# Designing a minibinder for a MaoC-like domain

A lone histidine sits partway along a β-strand at this site on a bacterial MaoC-like domain-containing protein, with helices lying alongside. An 84-residue minibinder is modelled against the site, pairing its second strand with the histidine's strand and laying its fourth across the helices.

Target sequence: MTSSIVEAAIGTELPPLVKPPVTREQLHRYAEASGDYNPIHLDDEAARRVGLDGVIAHGMLSMAFLGQFIEQQIAAYPEALLAHLKVRFASMVRPGDVLTCRGRVTARSREPDGHERITIECWAENQRGERVTSGEAIVSLPSA

Starting binder: MFDPEQGDPAIVAKSPSGEVEAPIRRSVSPEGLARARRRYRRRVRELEEESEEDVEVSLFVMFTDEDGDILFVRLGRARVRRRR

Structure prediction before any mutation:
């Protein structure tokens, strides 16, 4: 019933991904995975010393959520690839925030090698409707 | 414990304006990772010669963990200063 990314027309909004509330545990896991142990992500007092209300997520966390959003759109197509993801971080993300990833197809083209390139505008919104991260993804699909 | 050869490399350039650009390469082999490292070194050199703003350029590997979350693991980082 709902359009898949393979069949989505330009302008089609893709099924959103709603993440559970961001947790402090996720921030610790992300610090370990990324090697970014800046204490503003891990220690409320450290964050307050630089003028924040408490810890904030790494900017890359919401980019990772957008990556997951795109991967869900192509999960049924093992040969499809998230080839490129470009983002802009507009607002901070805090523990407790609920991010919803949304996106729409903005372009489709066929490359000389027969692969299709699908361009997707995407963004993460918090529970207040604010876009905390905006981006553009490119998915590469082999020819049918 | 993360095995870099099991993830997808990404090269990320991050500017003071907050713009981030990350090409994602699907690679699950030592050869793919080696190509990504060479491309990363080339990107750093290009920015050292041409960048109009300070840029941090990182090489990441992207994984899906057991909970379905995508993690970026940093393999390298370079800070490139704006040319004068």
């Amino acid at each position: 019933m709902t359009s898949s990314i393979v069949e989505a027309a330009i302008g089609t909004e893709l099924p959103p991904l709603v993440k559970p509330p961001v947790t402090r545990e996720q921030l610790h896991r992300y610090a370990e995975a990324s090697g970014d142990y800046n204490p503003i992500h891990l220690d409320d007092e450290a964050a307050r010393r630089v003028g924040l209300d408490g810890v904030i997520a790494h900017g890359m966390l919401s980019m990772a959520f957008l990556g997951q959003f795109i991967e869900q759109q192509i999960a049924a197509y093992p040969e499809a690839l998230l080839a490129h993801l470009k983002v802009r971080f507009a607002s901070m993300v805090r523990p407790g925030d609920v991010l919803t990833c949304r996106g729409r197809v903005t372009a489709r083209s066929r490359e000389p090698d027969g692969h299709e390139r699908i361009t997707i505008e995407c963004w993460a919104e918090n529970q207040r409707g604010e876009r905390v991260t905006s981006g553009e993804a490119i998915v590469s699909l082999p020819s049918a | 414990m993360f095995d870099p050869e099991q993830g997808d490399p990404a090269i990320v350039a991050k500017s003071p304006s907050g713009e981030v650009e990350a090409p994602i390469r699907r690679s699950v082999s030592p050869e793919g990772l080696a190509r990504a490292r060479r491309r990363y070194r080339r990107r750093v050199r290009e920015l050292e010669e041409e960048s109009e703003e300070d840029v941090e350029v990182s090489l990441f590997v992207m994984f899906t963990d057991e909970d379905g979350d995508i993690l970026f693991v940093r393999l390298g980082r370079a800070r490139v200063r704006r040319r004068r």

The structures and binding effects here are a prediction model's presumably reasonable guesses, not measurements. Each variant makes substitutions in the working design, the best binder so far, and is compared with it.

1. V20A shortens binder Val20, a second-strand residue that touches the target's Met63, Val87 and Phe89. In silico, V20A should raise affinity for the target. Alanine still meets Met63 and Phe89 and keeps the backbone hydrogen bond to Val87, so a smaller side chain probably lets the paired strands settle more comfortably. V20A enters the working design.

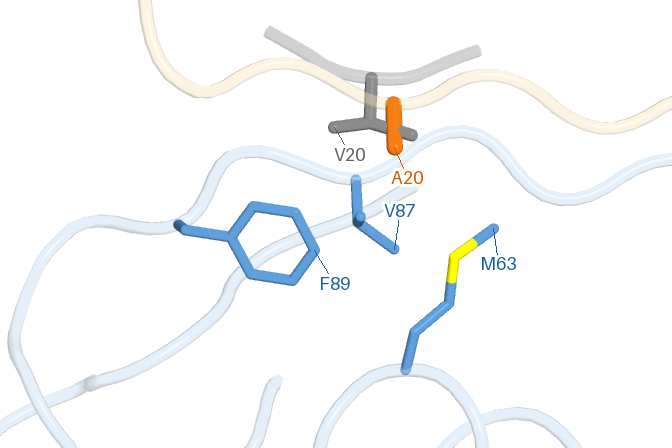
V20A beside the target's Met63, Val87 and Phe89, with the old side chain in gray, the new one in orange and target residues in blue. Only one of the repeated predictions is pictured each time, with dashes for its possible hydrogen bonds; some don't hold up in repeat predictions, and the text doesn't count them.

2. G18F+E19Q+F72V changes two binder strands. Gly18 makes a backbone hydrogen bond to the target's Phe89, Glu19 leans on target Arg88, and Phe72 covers target Met60 and Ala64. Where these substitutions are made, predicted affinity plunges. The model finds no convincing placement for the binder. Crowding at 18 or lost nonpolar cover at 72 could be responsible, but the effects cannot be separated. The variant is dropped.

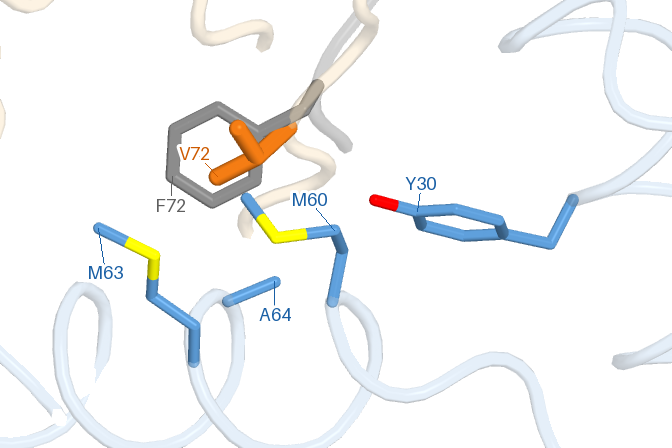
F72V with the target's Tyr30, Met60, Met63 and Ala64.

3. E21G+I70S+L71M replaces binder Glu21, which lies against the target's His84 and Lys86; Ile70, which rests on target Ala64, Gly67, Gln68 and Glu71; and Leu71, which meets target Tyr30. In this binder, the trio sharply reduces predicted binding. No reliable complex emerges. Glycine tends to loosen strands and serine offers little nonpolar surface, though neither is tested alone. The working design stands.

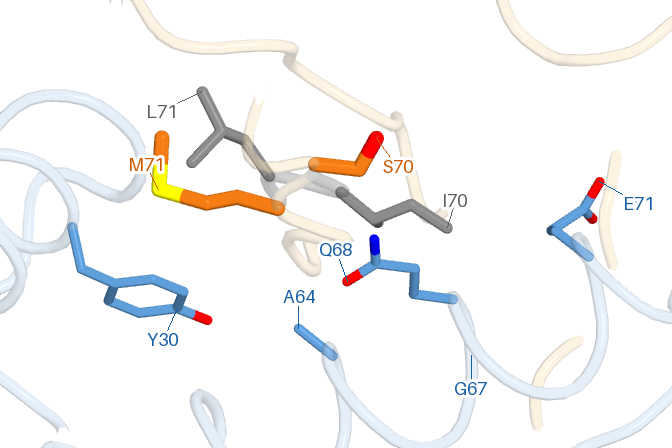
I70S and L71M near the target's Tyr30, Ala64, Gly67, Gln68 and Glu71.

4. P23F exchanges the binder's second-strand proline, which touches the target's His84, for an aromatic residue. In silico, P23F should raise affinity substantially. Phenylalanine also contacts His84, and neighbouring binder Ile24 gains contact with target Ala83. Proline lacks a backbone NH and fits poorly in strands, so the benefit may come from a more regular strand as well as from the ring. P23F is kept.

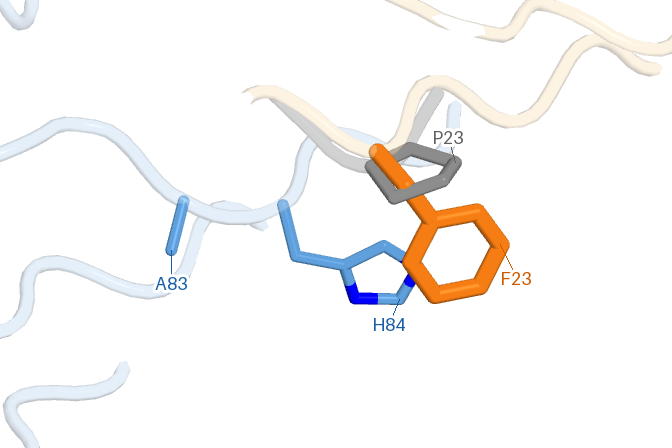
P23F beside the target's Ala83 and His84.

5. A20V+A22V+D69E enlarges three binder residues. Ala20 touches the target's Met63 and Phe89, Ala22 pairs with the backbone of target Leu85, and Asp69 bonds to target Lys19 and Gln68. Where all three are made, computed affinity falls steeply. Val22 reaches Met63 and Glu69 keeps the Lys19 salt bridge, but binder Gly18 loses its backbone bond to Phe89. The valines may pry the strands apart, although the blame cannot be assigned. None is retained.

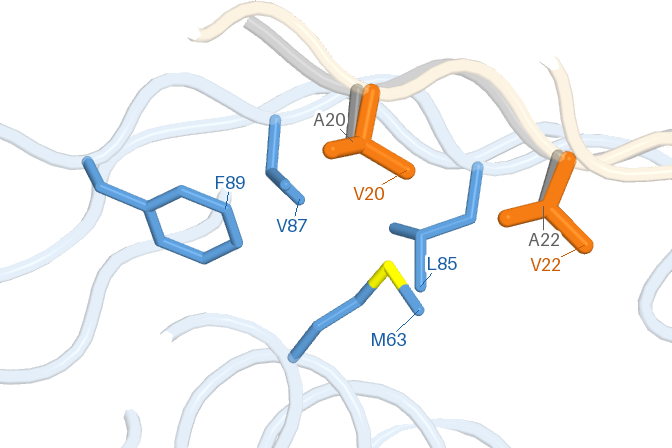
A20V and A22V with the target's Met63, Leu85, Val87 and Phe89.

6. I70M alters the fourth-strand binder residue lying on the target's helical Ala64, Gly67, Gln68 and Glu71. In this binder, I70M boosts predicted binding. Methionine covers Ala64, Gly67 and Gln68, while adjacent binder Leu71 picks up target Tyr30. Isoleucine branches right next to the backbone, at its β-carbon, and a side chain without that branch may lie more easily against the helix. I70M joins the working design.

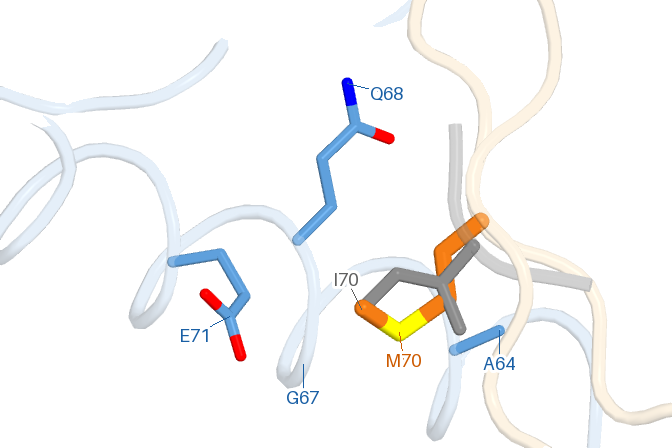
I70M against the target's Ala64, Gly67, Gln68 and Glu71.

7. R26P replaces a binder loop arginine that touches the target's Leu81 and hydrogen-bonds to the backbone of target Pro78 and Ala80. In silico, R26P should lower affinity drastically. Proline keeps the Leu81 contact but cannot donate hydrogen bonds. Their loss, perhaps with a stiffer loop, is the likely cost. Arg26 stays.

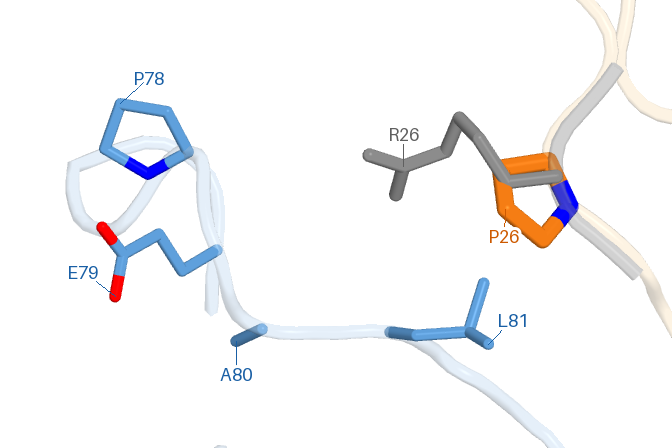
R26P near the target's Pro78, Glu79, Ala80 and Leu81.

8. T64R puts a positive charge on the binder's third strand, where Thr64 has no consistent contact with the target. Where T64R is made, predicted affinity is essentially preserved. The arginine forms a salt bridge with target Glu71, but surface ion pairs often barely repay the cost of shedding water and ordering a long side chain. The working design is unchanged.

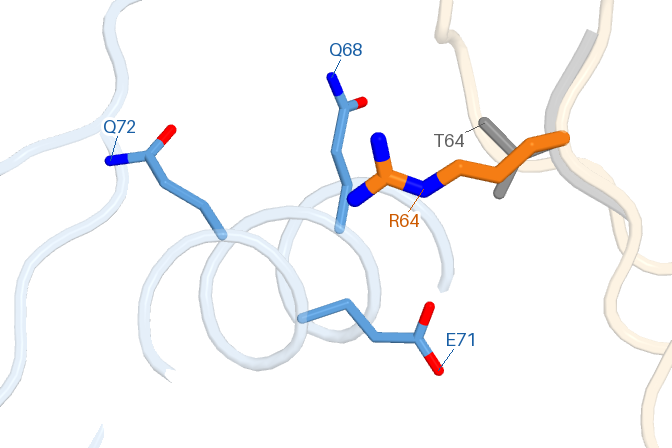
T64R with the target's Gln68, Glu71 and Gln72.

9. A20T adds a polar, branched side chain where binder Ala20 meets the target's Met63 and Phe89. In this binder, A20T reduces modelled binding. Threonine keeps those contacts and the backbone bond to target Val87, while binder Glu19 shifts from target Arg88 to Lys86. Threonine is shaped much like valine, so both may simply be too bulky here. Ala20 remains.

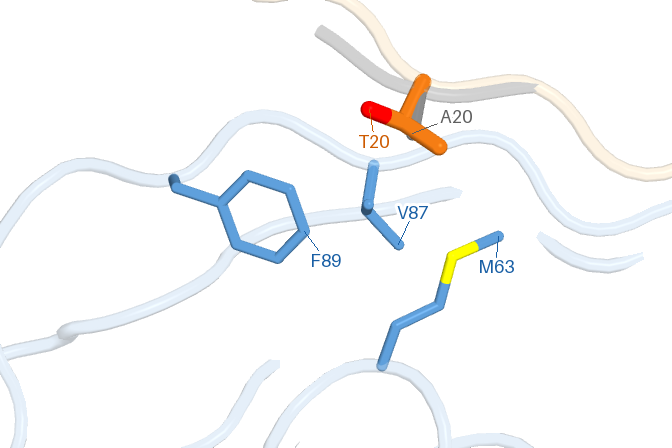
A20T beside the target's Met63, Val87 and Phe89.

10. M70L swaps one nonpolar binder residue for another over the target's Ala64, Gly67 and Gln68. In silico, M70L should not appreciably alter affinity. Leucine covers the same residues, although the binder's nearby contacts with target Tyr30 disappear. Like methionine, it has no β-branch, which may be why both suit this spot. Met70 is retained.

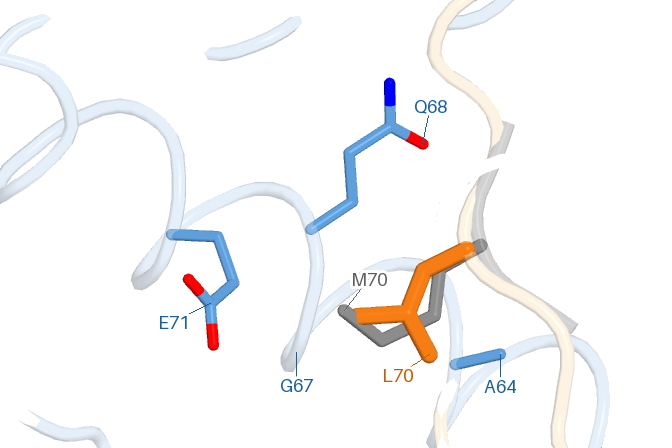
M70L against the target's Ala64, Gly67, Gln68 and Glu71.

11. A22S adds a hydroxyl to binder Ala22, whose backbone pairs with the target's Leu85. Where A22S is made, computed affinity slips. Serine makes an extra hydrogen bond to the Leu85 backbone, but binder Ile24 loses contact with target His84. Even a small addition may disturb this close strand pairing more than the new bond can offset. It is set aside.

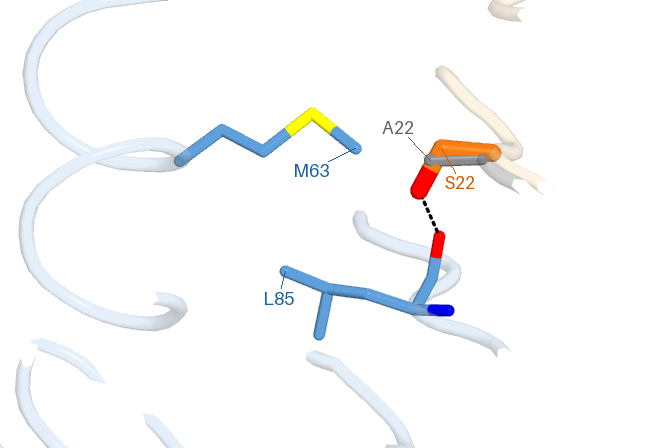
A22S with the target's Met63 and Leu85.

12. A10W+A13V+T64R changes two alanines on the binder's first strand and the third-strand threonine, none in regular contact with the target. In this binder, the combination boosts predicted binding. Trp10 reaches target Leu82, Arg64 pairs with target Glu71, and Val13 makes no lasting contact. Since T64R alone is neutral, the tryptophan's nonpolar contact is a plausible contributor, but valine's preference for strands or a joint effect could also matter. All three go forward.

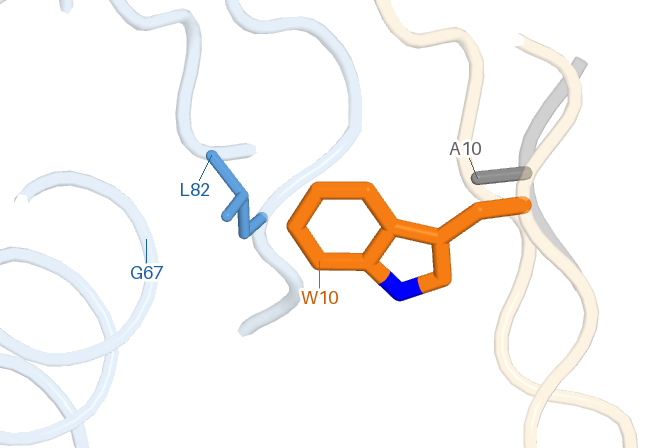
A10W near the target's Gly67 and Leu82.

13. A20L+F72L+R74Y replaces binder Ala20, beside the target's Met63 and Phe89; Phe72, on target Tyr30, Met60 and Ala64; and Arg74, which hydrogen-bonds to the backbone of target Ser34. In silico, the set should lower affinity severely. Leu20 touches more of the target and Tyr74 bonds through its backbone to target Ala33, but Leu72 retains only Met60. Binder Ser17 and Gly18 lose their bonds to target Arg88 and Phe89. This again suggests crowding at 20, without isolating it. The variant is discarded.

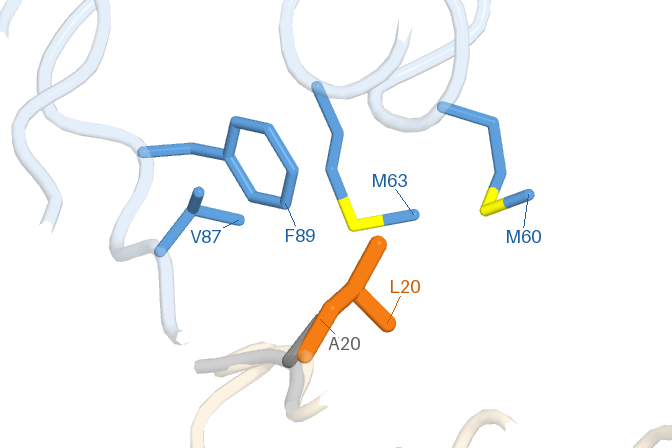
A20L among the target's Met60, Met63, Val87 and Phe89.

14. R64Q+V73A+R74L removes two binder charges and trims a valine. Arg64 pairs with the target's Glu71, Val73 grazes target Ala33, and Arg74 bonds to target Ser34. Where these are made, predicted affinity declines. Gln64 only brushes target Gln68, Ala73 remains marginal, and Leu74 touches Ser34 while making a backbone bond to Ala33. Losing the arginines' polar interactions may explain the decline, but no single substitution can be blamed. The working design carries on.

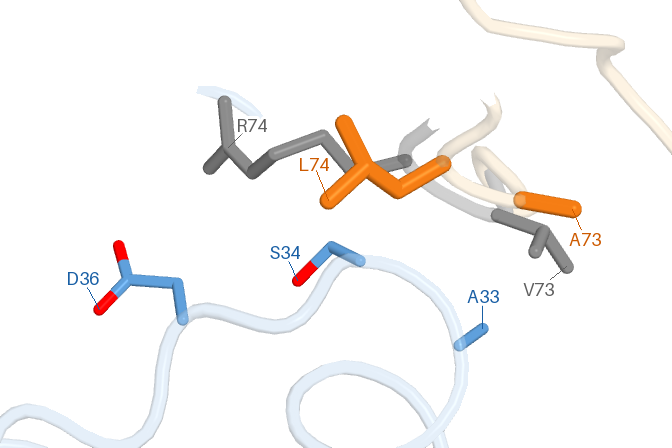
R74L and V73A near the target's Ala33, Ser34 and Asp36.

15. A78V enlarges a fourth-strand binder residue that makes no stable contact with the target. In this binder, A78V does not noticeably alter predicted binding. Valine also stays clear of the target, presumably too far away to matter. It is not adopted.

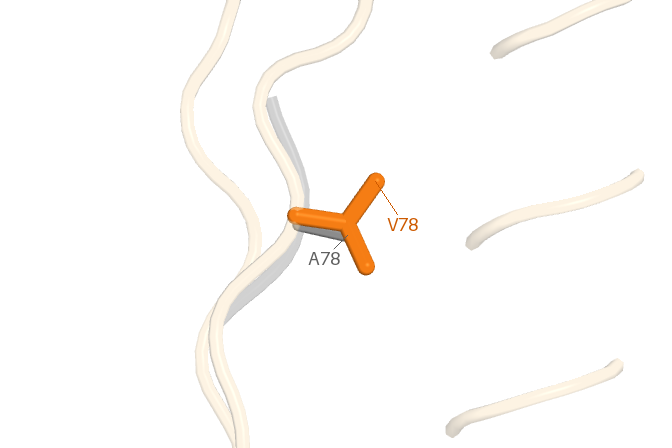
A78V, with no target residue close enough to draw.

16. A22L puts a large nonpolar side chain on binder Ala22, the backbone partner of the target's Leu85. In silico, A22L should lower affinity greatly. Leucine contacts target Met63 and Leu85, but binder Ile24 loses its backbone bond to target Ala83, and binder Trp10 leaves target Leu82. The added bulk seems to wedge this end of the pairing open. Ala22 stays.

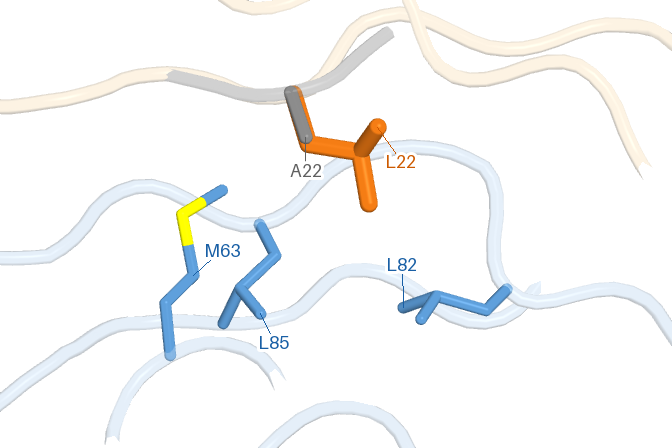
A22L with the target's Met63, Leu82 and Leu85.

17. G68A adds a methyl group to binder Gly68, whose backbone hydrogen-bonds to the target's Gln68. Where G68A is made, modelled affinity drops. Alanine only skims target Lys19 and Gln68, the hydrogen bond is gone, and binder Met70 loses target Gly67 and Glu71. The start of this strand may need a backbone shape that glycine adopts most easily. The glycine is kept.

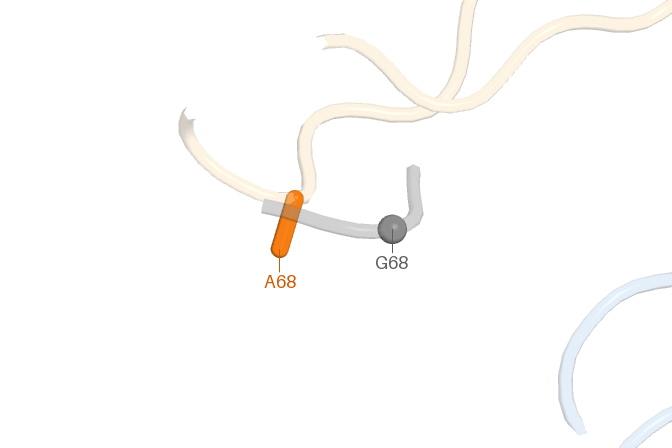
G68A, shown without target residues because none is near enough to draw.

18. I24V shortens binder Ile24, which lies against the target's Leu82, Ala83 and His84. In this binder, I24V reduces predicted binding. Valine preserves the backbone bond to Ala83 and still touches Leu82 and Ala83, but no longer reaches His84. Isoleucine's extra carbon probably fills useful space, and Ile24 remains.

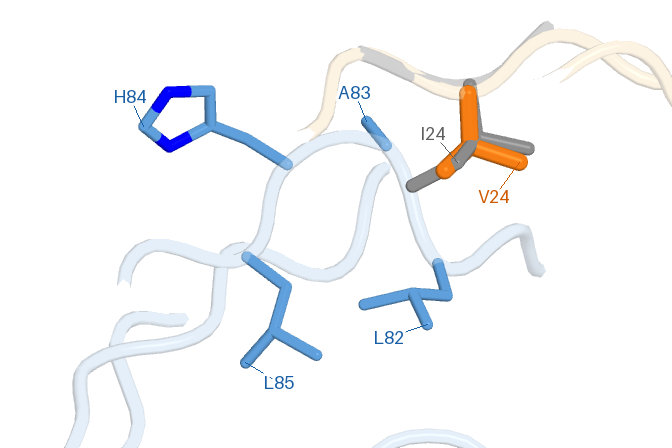
I24V beside the target's Leu82, Ala83, His84 and Leu85.

19. S15T adds a methyl group to binder Ser15, a first-strand residue with no persistent target contact. In silico, S15T should leave affinity about the same. Threonine makes no steady contact either, and although nearby binder Ser17 loses its hydrogen bond to target Arg88, that bond appears to matter little. The working design is left as it is.

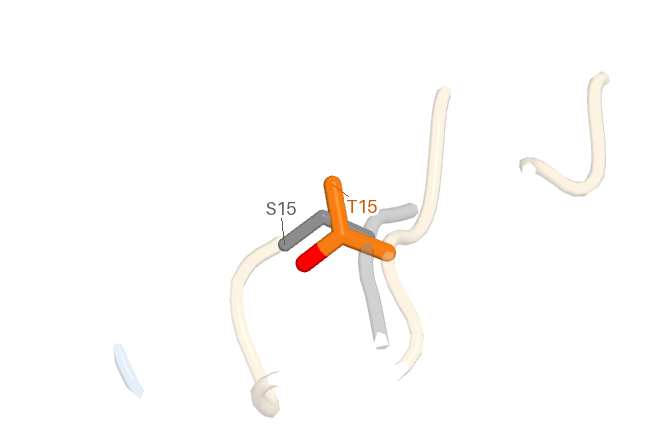
S15T, with no target residue within drawing range.

The best design is the one from variant 12, carrying A10W+A13V+V20A+P23F+T64R+I70M. Its interface is modelled with confidence, and its predicted binding is far better than the starting binder's.

Final binder: MFDPEQGDPWIVVKSPSGEAEAFIRRSVSPEGLARARRRYRRRVRELEEESEEDVEVSLFVMFRDEDGDMLFVRLGRARVRRRR

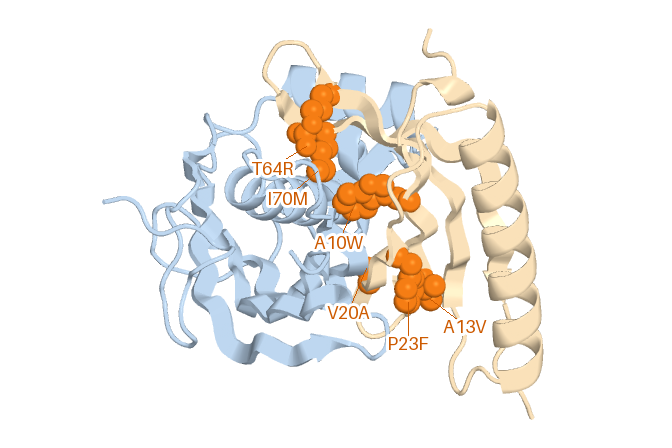
The final complex, with the target in pale blue, the binder in pale orange and side chains that differ from the start as orange spheres.

Against this target, the predictions favor an unbroken strand pairing, with binder residues 18, 20, 22 and 24 bonded to the backbone of the target's Phe89, Val87, Leu85 and Ala83. Binder positions 20 and 22 do best as alanine. Near target His84, phenylalanine is much preferred to proline at binder 23, and isoleucine to valine at 24.

Over the target's helices, the predictions favor methionine or leucine at binder 70, along with glycine at 68. In the loop, arginine at 26 can reach the target's backbone. Binder Trp10 on target Leu82, Phe72 on target Tyr30, Met60 and Ala64, and Arg74 at target Ser34 also belong to the favored interface, though none is tested alone.

The main things to avoid are bulk or hydroxyls at binder 20 and 22, and proline at 23 or 26. Extra contacts are not enough in themselves: a surface salt bridge alone leaves predicted binding unchanged, and side chains that touch more of the target while opening the strand pairing go with much weaker predicted binding.